# Nanobody variants against an ABM domain-containing protein

The target was an ABM domain-containing protein from Streptomycetaceae.

Target sequence: MSKTLFAQFTAREGAQDEVARLLRDYAARVREENGNLLFDVYTKASQPRSYWIFEVYEDEAAFQRHLKAPHGGPFNAALGPLIEEHASRLTFLDPVDLTSLAPMA

Starting nanobody, numbered sequentially along the chain: QVQLVESGGGLVQAGGSLRLSCAASGFTLSDYDVAWFRRAPGKEREFVAAISIDGEYTFYTDSVKGRFTISRDHAKNTVSLQMNSLRPEDTAVYYCATRIRESFDYYWGQGTRVTVSA

Computed backbone of the complex, before any changes:
Amino acid sequence: MSKTLFAQFTAREGAQDEVARLLRDYAARVREENGNLLFDVYTKASQPRSYWIFEVYEDEAAFQRHLKAPHGGPFNAALGPLIEEHASRLTFLDPVDLTSLAPMA
Amino acid sequence: QVQLVESGGGLVQAGGSLRLSCAASGFTLSDYDVAWFRRAPGKEREFVAAISIDGEYTFYTDSVKGRFTISRDHAKNTVSLQMNSLRPEDTAVYYCATRIRESFDYYWGQGTRVTVSA
Repeated sequence: MSKTLFAQFTAREGAQDEVARLLRDYAARVREENGNLLFDVYTKASQPRSYWIFEVYEDEAAFQRHLKAPHGGPFNAALGPLIEEHASRLTFLDPVDLTSLAPMA
Repeated sequence: QVQLVESGGGLVQAGGSLRLSCAASGFTLSDYDVAWFRRAPGKEREFVAAISIDGEYTFYTDSVKGRFTISRDHAKNTVSLQMNSLRPEDTAVYYCATRIRESFDYYWGQGTRVTVSA
């Protein structure tokens, strides 16, 4: 079963360019991981410090490999002091199969 | 008690080199990723370099690529920042930091001052 999530964080004022540079390098590393299907970086419209990252991994094992990947730790060590939160906020999602919908219970 | 201590700062002429060291007491630094930050007077802190637990992955801010090298010494439980071809713009207090995963807090050192004169 795929693992789908958003990661969210807010670059502190003045850190937007640094965060973008870190994400450029990190995204390239994540997209090379076996089982990463998507790693797309956005900011909220009109809120350029509010980052939203849409991530999809092919299964739980792929997501666990991502969590253990050696490039993740140094990215997070660099990122944390540049954002307003203590850490990225993760929201896990379940896909909805729209091609075989049944009436909602 | 968990503590990080930076050392190796000082006054150096432009073009010179310094080697900073980050030492841990109360924990094994090789179990954690480490980042260096710096803060120039009147400025916000900025990211400089980071190194993974195993030393395989490093990240550098663009302005220091090719001049600074981050490395680990597992025997001494330290992380070092070799700073070559120093410029006056590198003048700052340099901090090492690590995230303690169990608490999600960052541990910081008190910093070591680097002054690069023209």

Every structure and binding outcome below was a computed prediction, not a measurement.

## CDR1, CDR2 and the target surface around Pro74

With A35S+D54P, predicted binding came out far weaker than for the starting design, which remained the parent sequence (the best design so far). In the binder, Ala35 of CDR1 had grazed target Ala77 and Ala78, and Asp54 of CDR2 had just reached target Pro70. The variant could not be placed reliably on the target, and such faint contacts did not reveal which replacement was responsible.

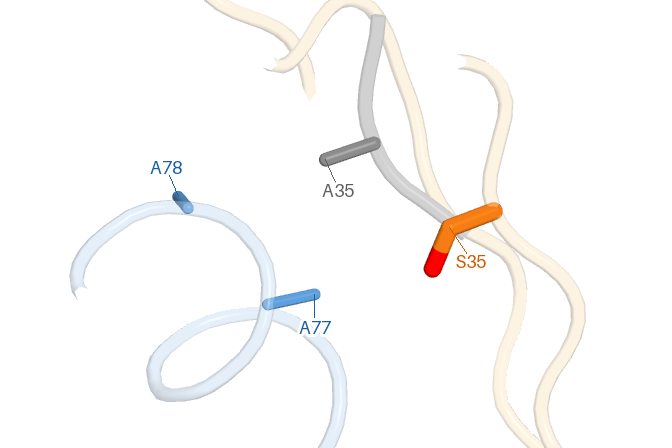
A35S beside target Ala77 and Ala78, with the old side chain gray, the new one orange and target residues blue. Here and below, any dashes link polar atoms that lie close in one sampled model; the text goes by what most predictions agree on, which may be fewer bonds.

The predicted verdict on A50E was much poorer binding. Ala50 in the binder's CDR2 had rested its methyl group on target Pro74, whereas glutamate gave no dependable bound structure. A longer, charged side chain was probably hard to accommodate against that nonpolar ring.

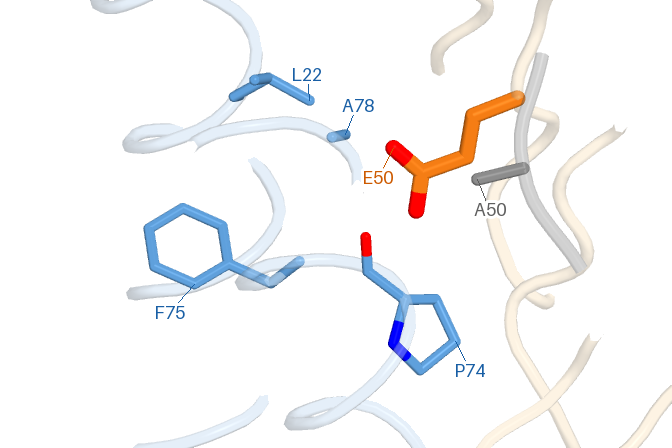
A50E with target Leu22, Pro74, Phe75 and Ala78.

Next to the parent sequence, the Y57R+R99S variant was predicted to bind far worse. Binder Tyr57 in CDR2 had lain against target Arg29, Pro70 and His71, while Arg99 in CDR3 had only brushed target Asn76 and Ala87. The new binding arrangement was uncertain. Trading an aromatic ring for a positive charge near target Arg29 may have hurt, but neither replacement was tested alone.

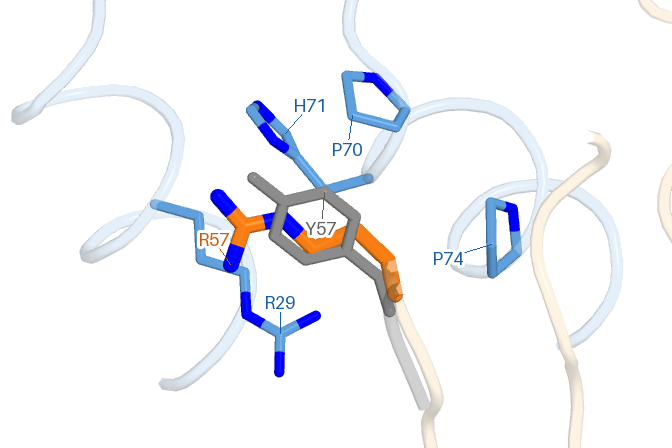
Y57R with target Arg29, Pro70, His71 and Pro74.

Modelled binding after D33T was far weaker. Asp33 in the binder's CDR1 had sat against target Gly73 and Pro74, and no trustworthy complex emerged with threonine. Because threonine branches close to the backbone, it may have fitted poorly against this helix, although the lost charge could also have mattered.

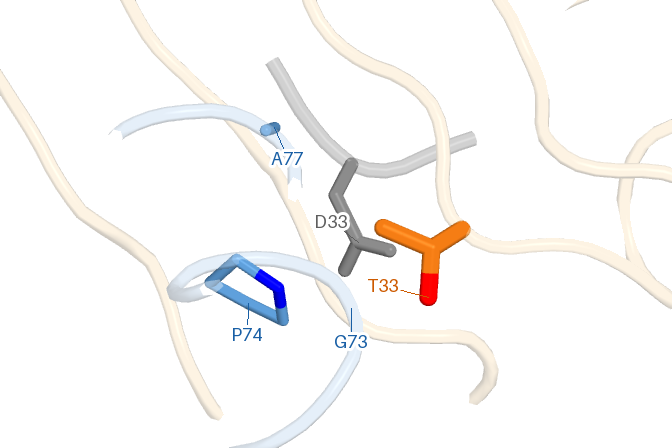
D33T near target Gly73, Pro74 and Ala77.

Bearing F59K, the binder was expected to hold the target less strongly. Its CDR2 residue Phe59 had contacted target Asp25 and Pro74, while the lysine variant's placement was unclear. Lysine could in principle have paired with that aspartate, but apparently did not make up for the broad, nonpolar ring.

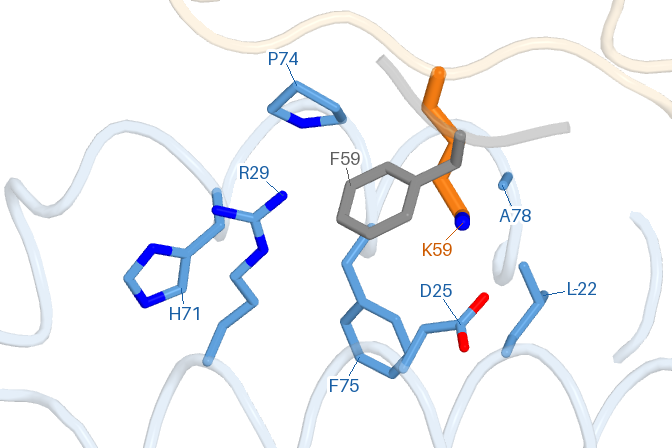
F59K amid target residues including Leu22, Asp25 and Pro74.

The E56S variant was a stronger predicted binder than the parent sequence and took its place. Glu56 in the binder's CDR2 had made no lasting contact, whereas Ser56 lightly touched target Pro70. That touch alone hardly explained the gain; shedding a long, charged side chain at the rim of the interface may have helped.

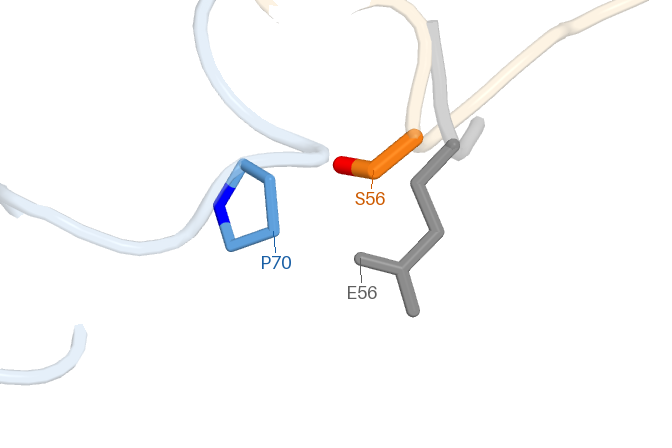
E56S beside target Pro70.

## CDR2 and its neighbors

With A50L+S52W, computed binding came out far weaker than for the parent sequence, which now carried E56S. Binder Ala50 and Ser52 had both met target Pro74, with Ser52 also meeting target Pro70. The variant had no reliable bound position. Both replacements added bulk at a close fit, which suggested crowding without showing how much each contributed.

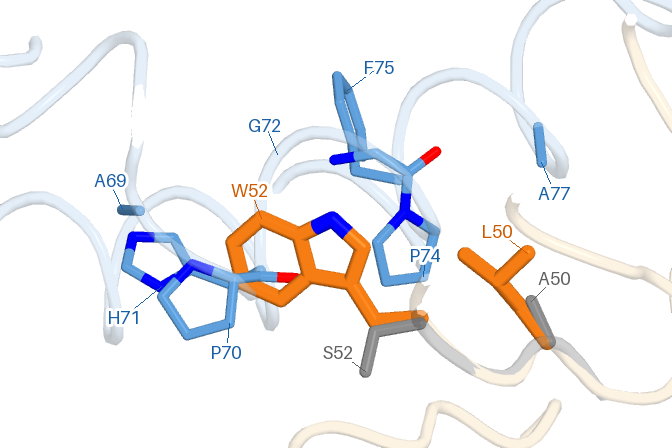
A50L+S52W laid onto the earlier design's pose, with target residues including Pro70, Gly73 and Pro74.

For S52L alone, the predicted verdict was sharply worsened binding. The binder's small serine had fitted against target Pro70 and Pro74, but no contacts could be assigned to leucine with confidence. Although leucine suits proline chemically, the available space seemed to matter more than hydrophobicity here.

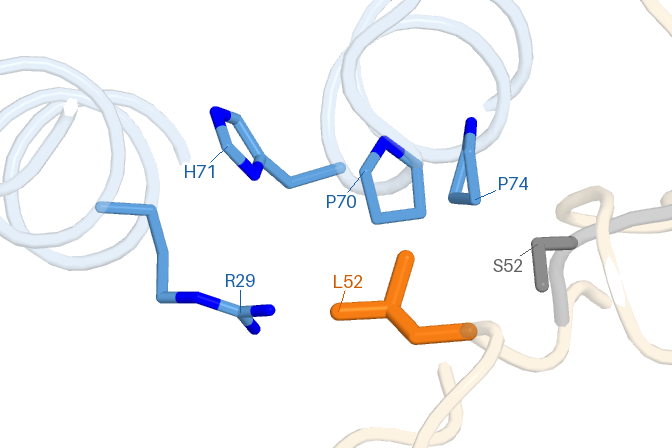
S52L with target Arg29, Pro70, His71 and Pro74.

Compared with the parent sequence, the I51G variant bound far worse in the prediction. Isoleucine and glycine at this CDR2 position both merely grazed target Pro74, and binder Asp62 lost a presumably unfavorable approach to target Asp25, so the contacts did not explain the drop. This isoleucine usually faces a nanobody's core, and glycine may have loosened the support for its neighbors.

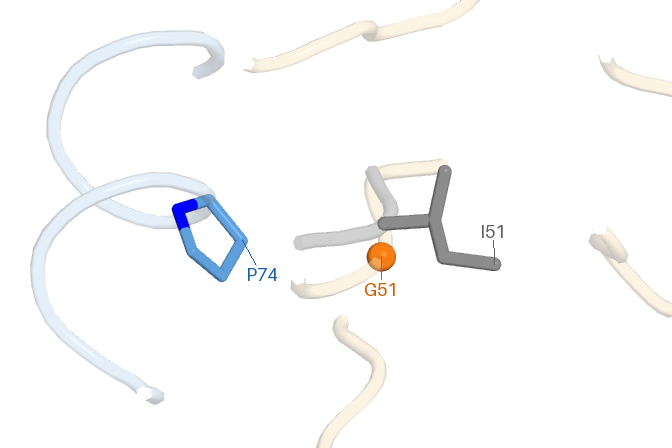
I51G near target Pro74.

Predicted binding after F59T was much weaker. Binder Phe59 had spanned target Asp25, Tyr26, Pro74 and Phe75; threonine kept only Pro74, and the binder shifted. Its framework gained a hydrogen bond from Thr61 to target Glu18 and a salt bridge from Asp62 to target Arg21. However, binder Phe47 lost its backbone hydrogen bond to that glutamate, and binder Phe37 left target Ala78. The new polar contacts apparently could not replace a ring bridging the target's helices.

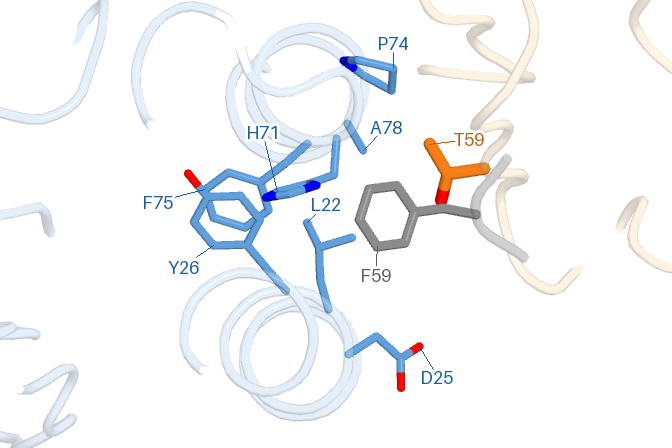
F59T with target residues including Asp25, Tyr26, Pro74 and Phe75.

Bearing D33L+R99M, the binder was predicted to bind far less strongly. Its Asp33 had leaned on target Gly73 and Pro74, and its Arg99 had skimmed target Asn76, His86 and Ala87. Making both positions nonpolar left no well-defined complex. The result fitted a preference for Asp33, as D33T had suggested, but methionine's share was unknown.

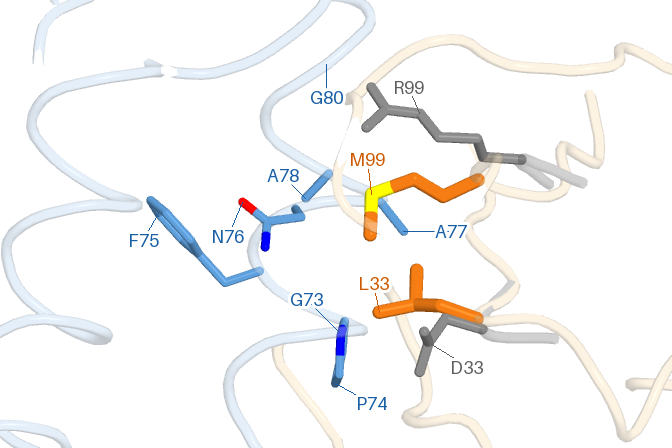
D33L+R99M laid onto the earlier design's pose, with target residues including Gly73, Pro74 and Asn76.

The I51R variant was a far weaker modelled binder than the parent sequence. Binder Ile51 had scarcely reached target Pro74, yet with arginine the whole placement became uncertain. Since both removing the side chain and making it large and charged were costly, a structural role for isoleucine seemed likely.

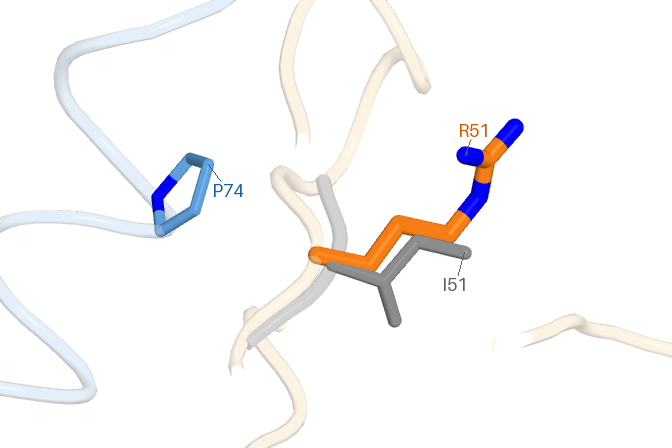
I51R laid onto the earlier design's pose near target Pro74.

## CDR3 and the target surface from Asn76 to Ala87

With S103T, predicted binding came out stronger, and the replacement joined E56S in the parent sequence. Ser103 in the binder's CDR3 had lacked a consistent partner, whereas Thr103 formed a backbone hydrogen bond to His86 in a target loop. Serine has the same backbone atoms, so the added methyl group may have acted indirectly, favoring a suitable CDR3 shape.

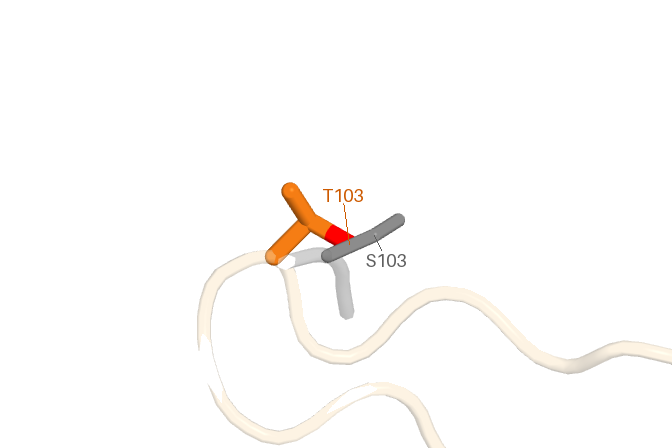
S103T, with no target residue close enough to be drawn.

The computed verdict on I51K+Y106L was greatly worsened binding. Binder Ile51 had only brushed target Pro74, but Tyr106 in CDR3 had covered target Ala77, Gly80 and Pro81 and hydrogen-bonded to the target backbone at Asn76, Ala77 and Gly80. The variant yielded no credible arrangement. Leucine lacks tyrosine's hydroxyl, and lysine resembles the arginine tried at position 51, so either could have contributed.

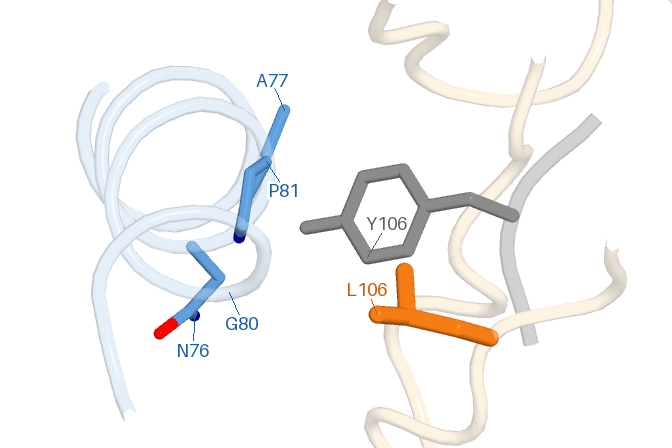
Y106L with target Asn76, Ala77, Gly80 and Pro81.

Next to the parent sequence, the A35Y variant was expected to bind far worse. Binder Ala35 had by then nestled against target Ala77, and with tyrosine the model settled on no clear complex. Alanines in contact leave little room, probably too little for an aromatic ring.

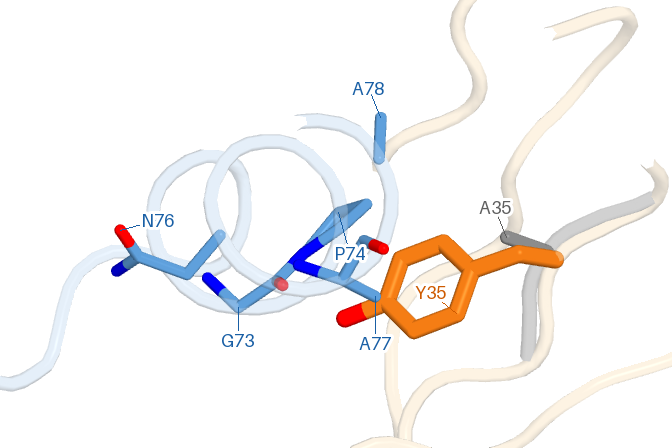
A35Y laid onto the earlier design's pose, with target residues including Pro74, Ala77 and Ala78.

Predicted binding after R99F+F104S was far stronger, and both CDR3 replacements entered the parent sequence. Where binder Arg99 had only grazed target Asn76 and Ala77, Phe99 packed against them. Binder Phe104 had rested on target His86 and Ala87, whereas Ser104 made a backbone hydrogen bond to His86.

Elsewhere, binder Tyr57 reached target Pro74, binder Phe59 reached target Leu22, and binder Arg101 hydrogen-bonded to the backbone of target Leu67, while the binder's Asp33, Ala35 and Phe37 gave up some packing. A flat, uncharged ring may have suited the helix surface while a small residue let CDR3 settle against the target loop, but neither replacement could be credited separately.

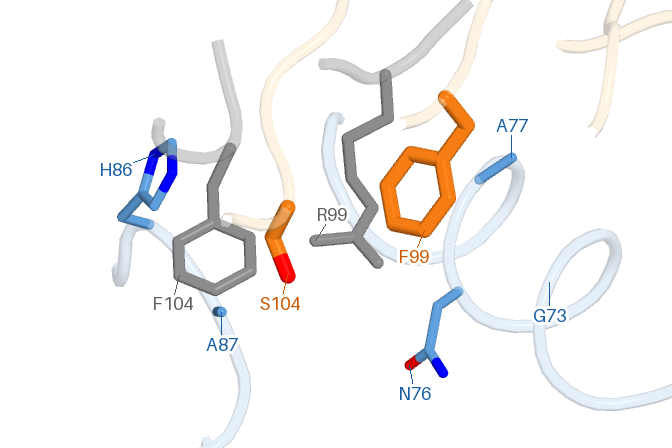
R99F+F104S with target Gly73, Asn76, Ala77, His86 and Ala87.

## CDR2 and CDR3 across the target helices

Bearing A50V, the binder was predicted to bind less strongly than the updated parent sequence. Valine kept alanine's contact with target Pro74, and binder Tyr57 and Thr61 gained hydrogen bonds to target Asp25 and Glu18, respectively. However, binder Arg101 lost its bond to the backbone of target Leu67. Even modest extra bulk seemed to disturb the wider fit, in line with the larger residues tried here.

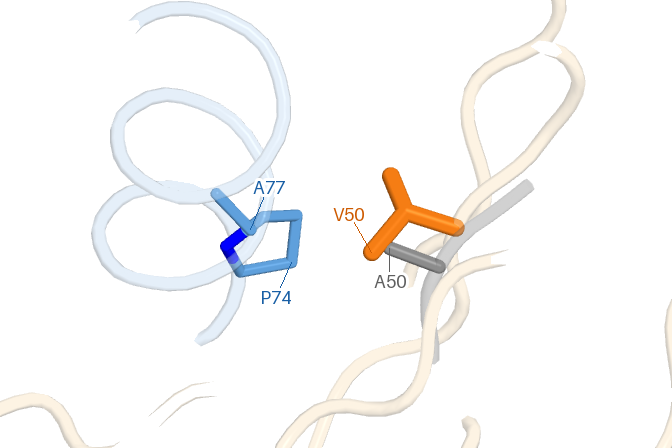
A50V beside target Pro74 and Ala77.

The F59H+F99Y variant was a far weaker predicted binder than the parent sequence. Binder His59 kept phenylalanine's contact with target Asp25 and hydrogen-bonded to it, but no longer met target Leu22 or Ala78. Binder Tyr99 still lay on target Asn76 and Ala77, while binder Arg101 lost its bond to the backbone of target Pro70. Reduced nonpolar packing at position 59 would fit the F59K and F59T results, though tyrosine might also have been costly.

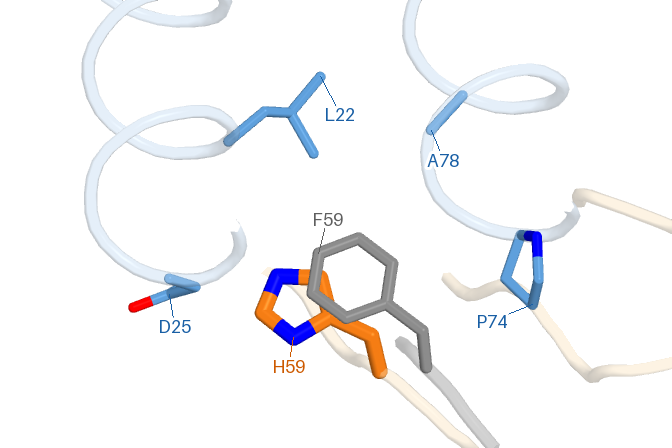
F59H with target Leu22, Asp25, Pro74 and Ala78.

With Y106P, computed binding came out far weaker. Binder Tyr106 had pressed against target Ala77 and hydrogen-bonded to its backbone, whereas proline made no persistent contact. Binder Phe99 also left target Asn76, and binder Arg101 lost its bonds to the target backbone at Leu67 and Pro70. Proline restricts backbone shape and may have distorted CDR3, a cost that a new salt bridge from binder Lys65 to target Asp25 apparently did not offset.

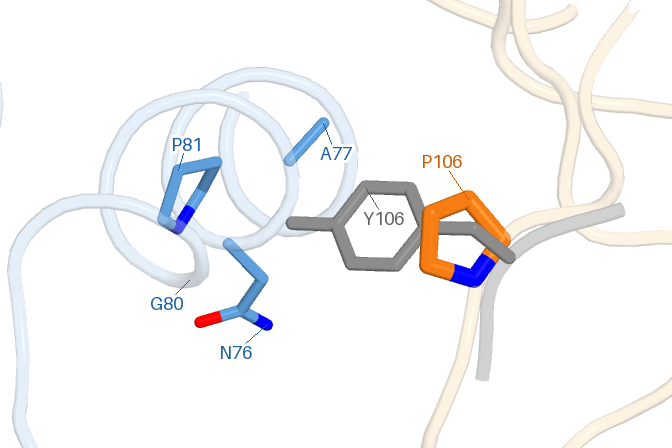
Y106P with target Asn76, Ala77, Gly80 and Pro81.

## The whole interface

The best design carried E56S+R99F+S103T+F104S. It was predicted to bind far better than the start, and its interface was modelled with confidence.

Final sequence: QVQLVESGGGLVQAGGSLRLSCAASGFTLSDYDVAWFRRAPGKEREFVAAISIDGSYTFYTDSVKGRFTISRDHAKNTVSLQMNSLRPEDTAVYYCATFIRETSDYYWGQGTRVTVSA

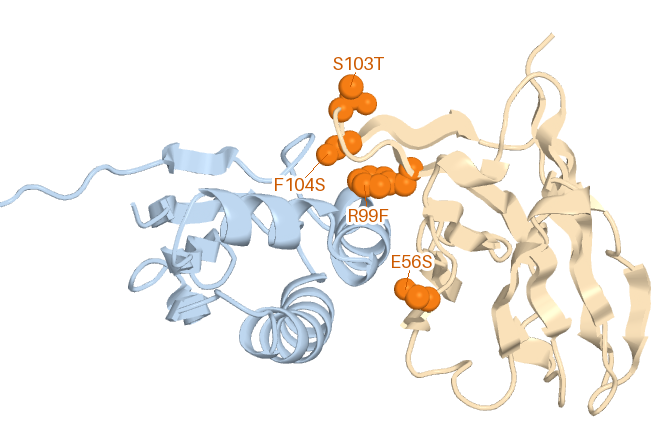
The final complex, with the target pale blue, the binder pale orange and side chains that differ from the start as orange spheres.

The predictions favored small binder residues close to the target helix running through Pro70, Pro74 and Ala77: Ala35, Ala50 and Ser52, together with Asp33. Around them they favored aromatic rings, with binder Phe59 across target Leu22, Asp25 and Ala78, and binder Tyr106 offering target Ala77 both packing and a hydrogen bond. Binder Tyr57 and Phe99 extended this cover, although their positions were only changed in pairs. Framework Phe37 and Phe47 met target Pro81 and Ala78 but were never varied.

Toward the edges, the predictions favored small, neutral polar residues in the binder: Ser56, and Thr103 and Ser104 with their backbone hydrogen bonds to target His86. Binder Asp105 also bonded to that histidine, and binder Arg101 to the target backbone at Leu67, Ala69 and Pro70.

The predictions argued against extra bulk at binder positions 35, 50 and 52, polar or charged replacements for Phe59, and proline at 106. They also favored keeping Asp33 and Ile51, the latter probably because it held the contacting residues in place.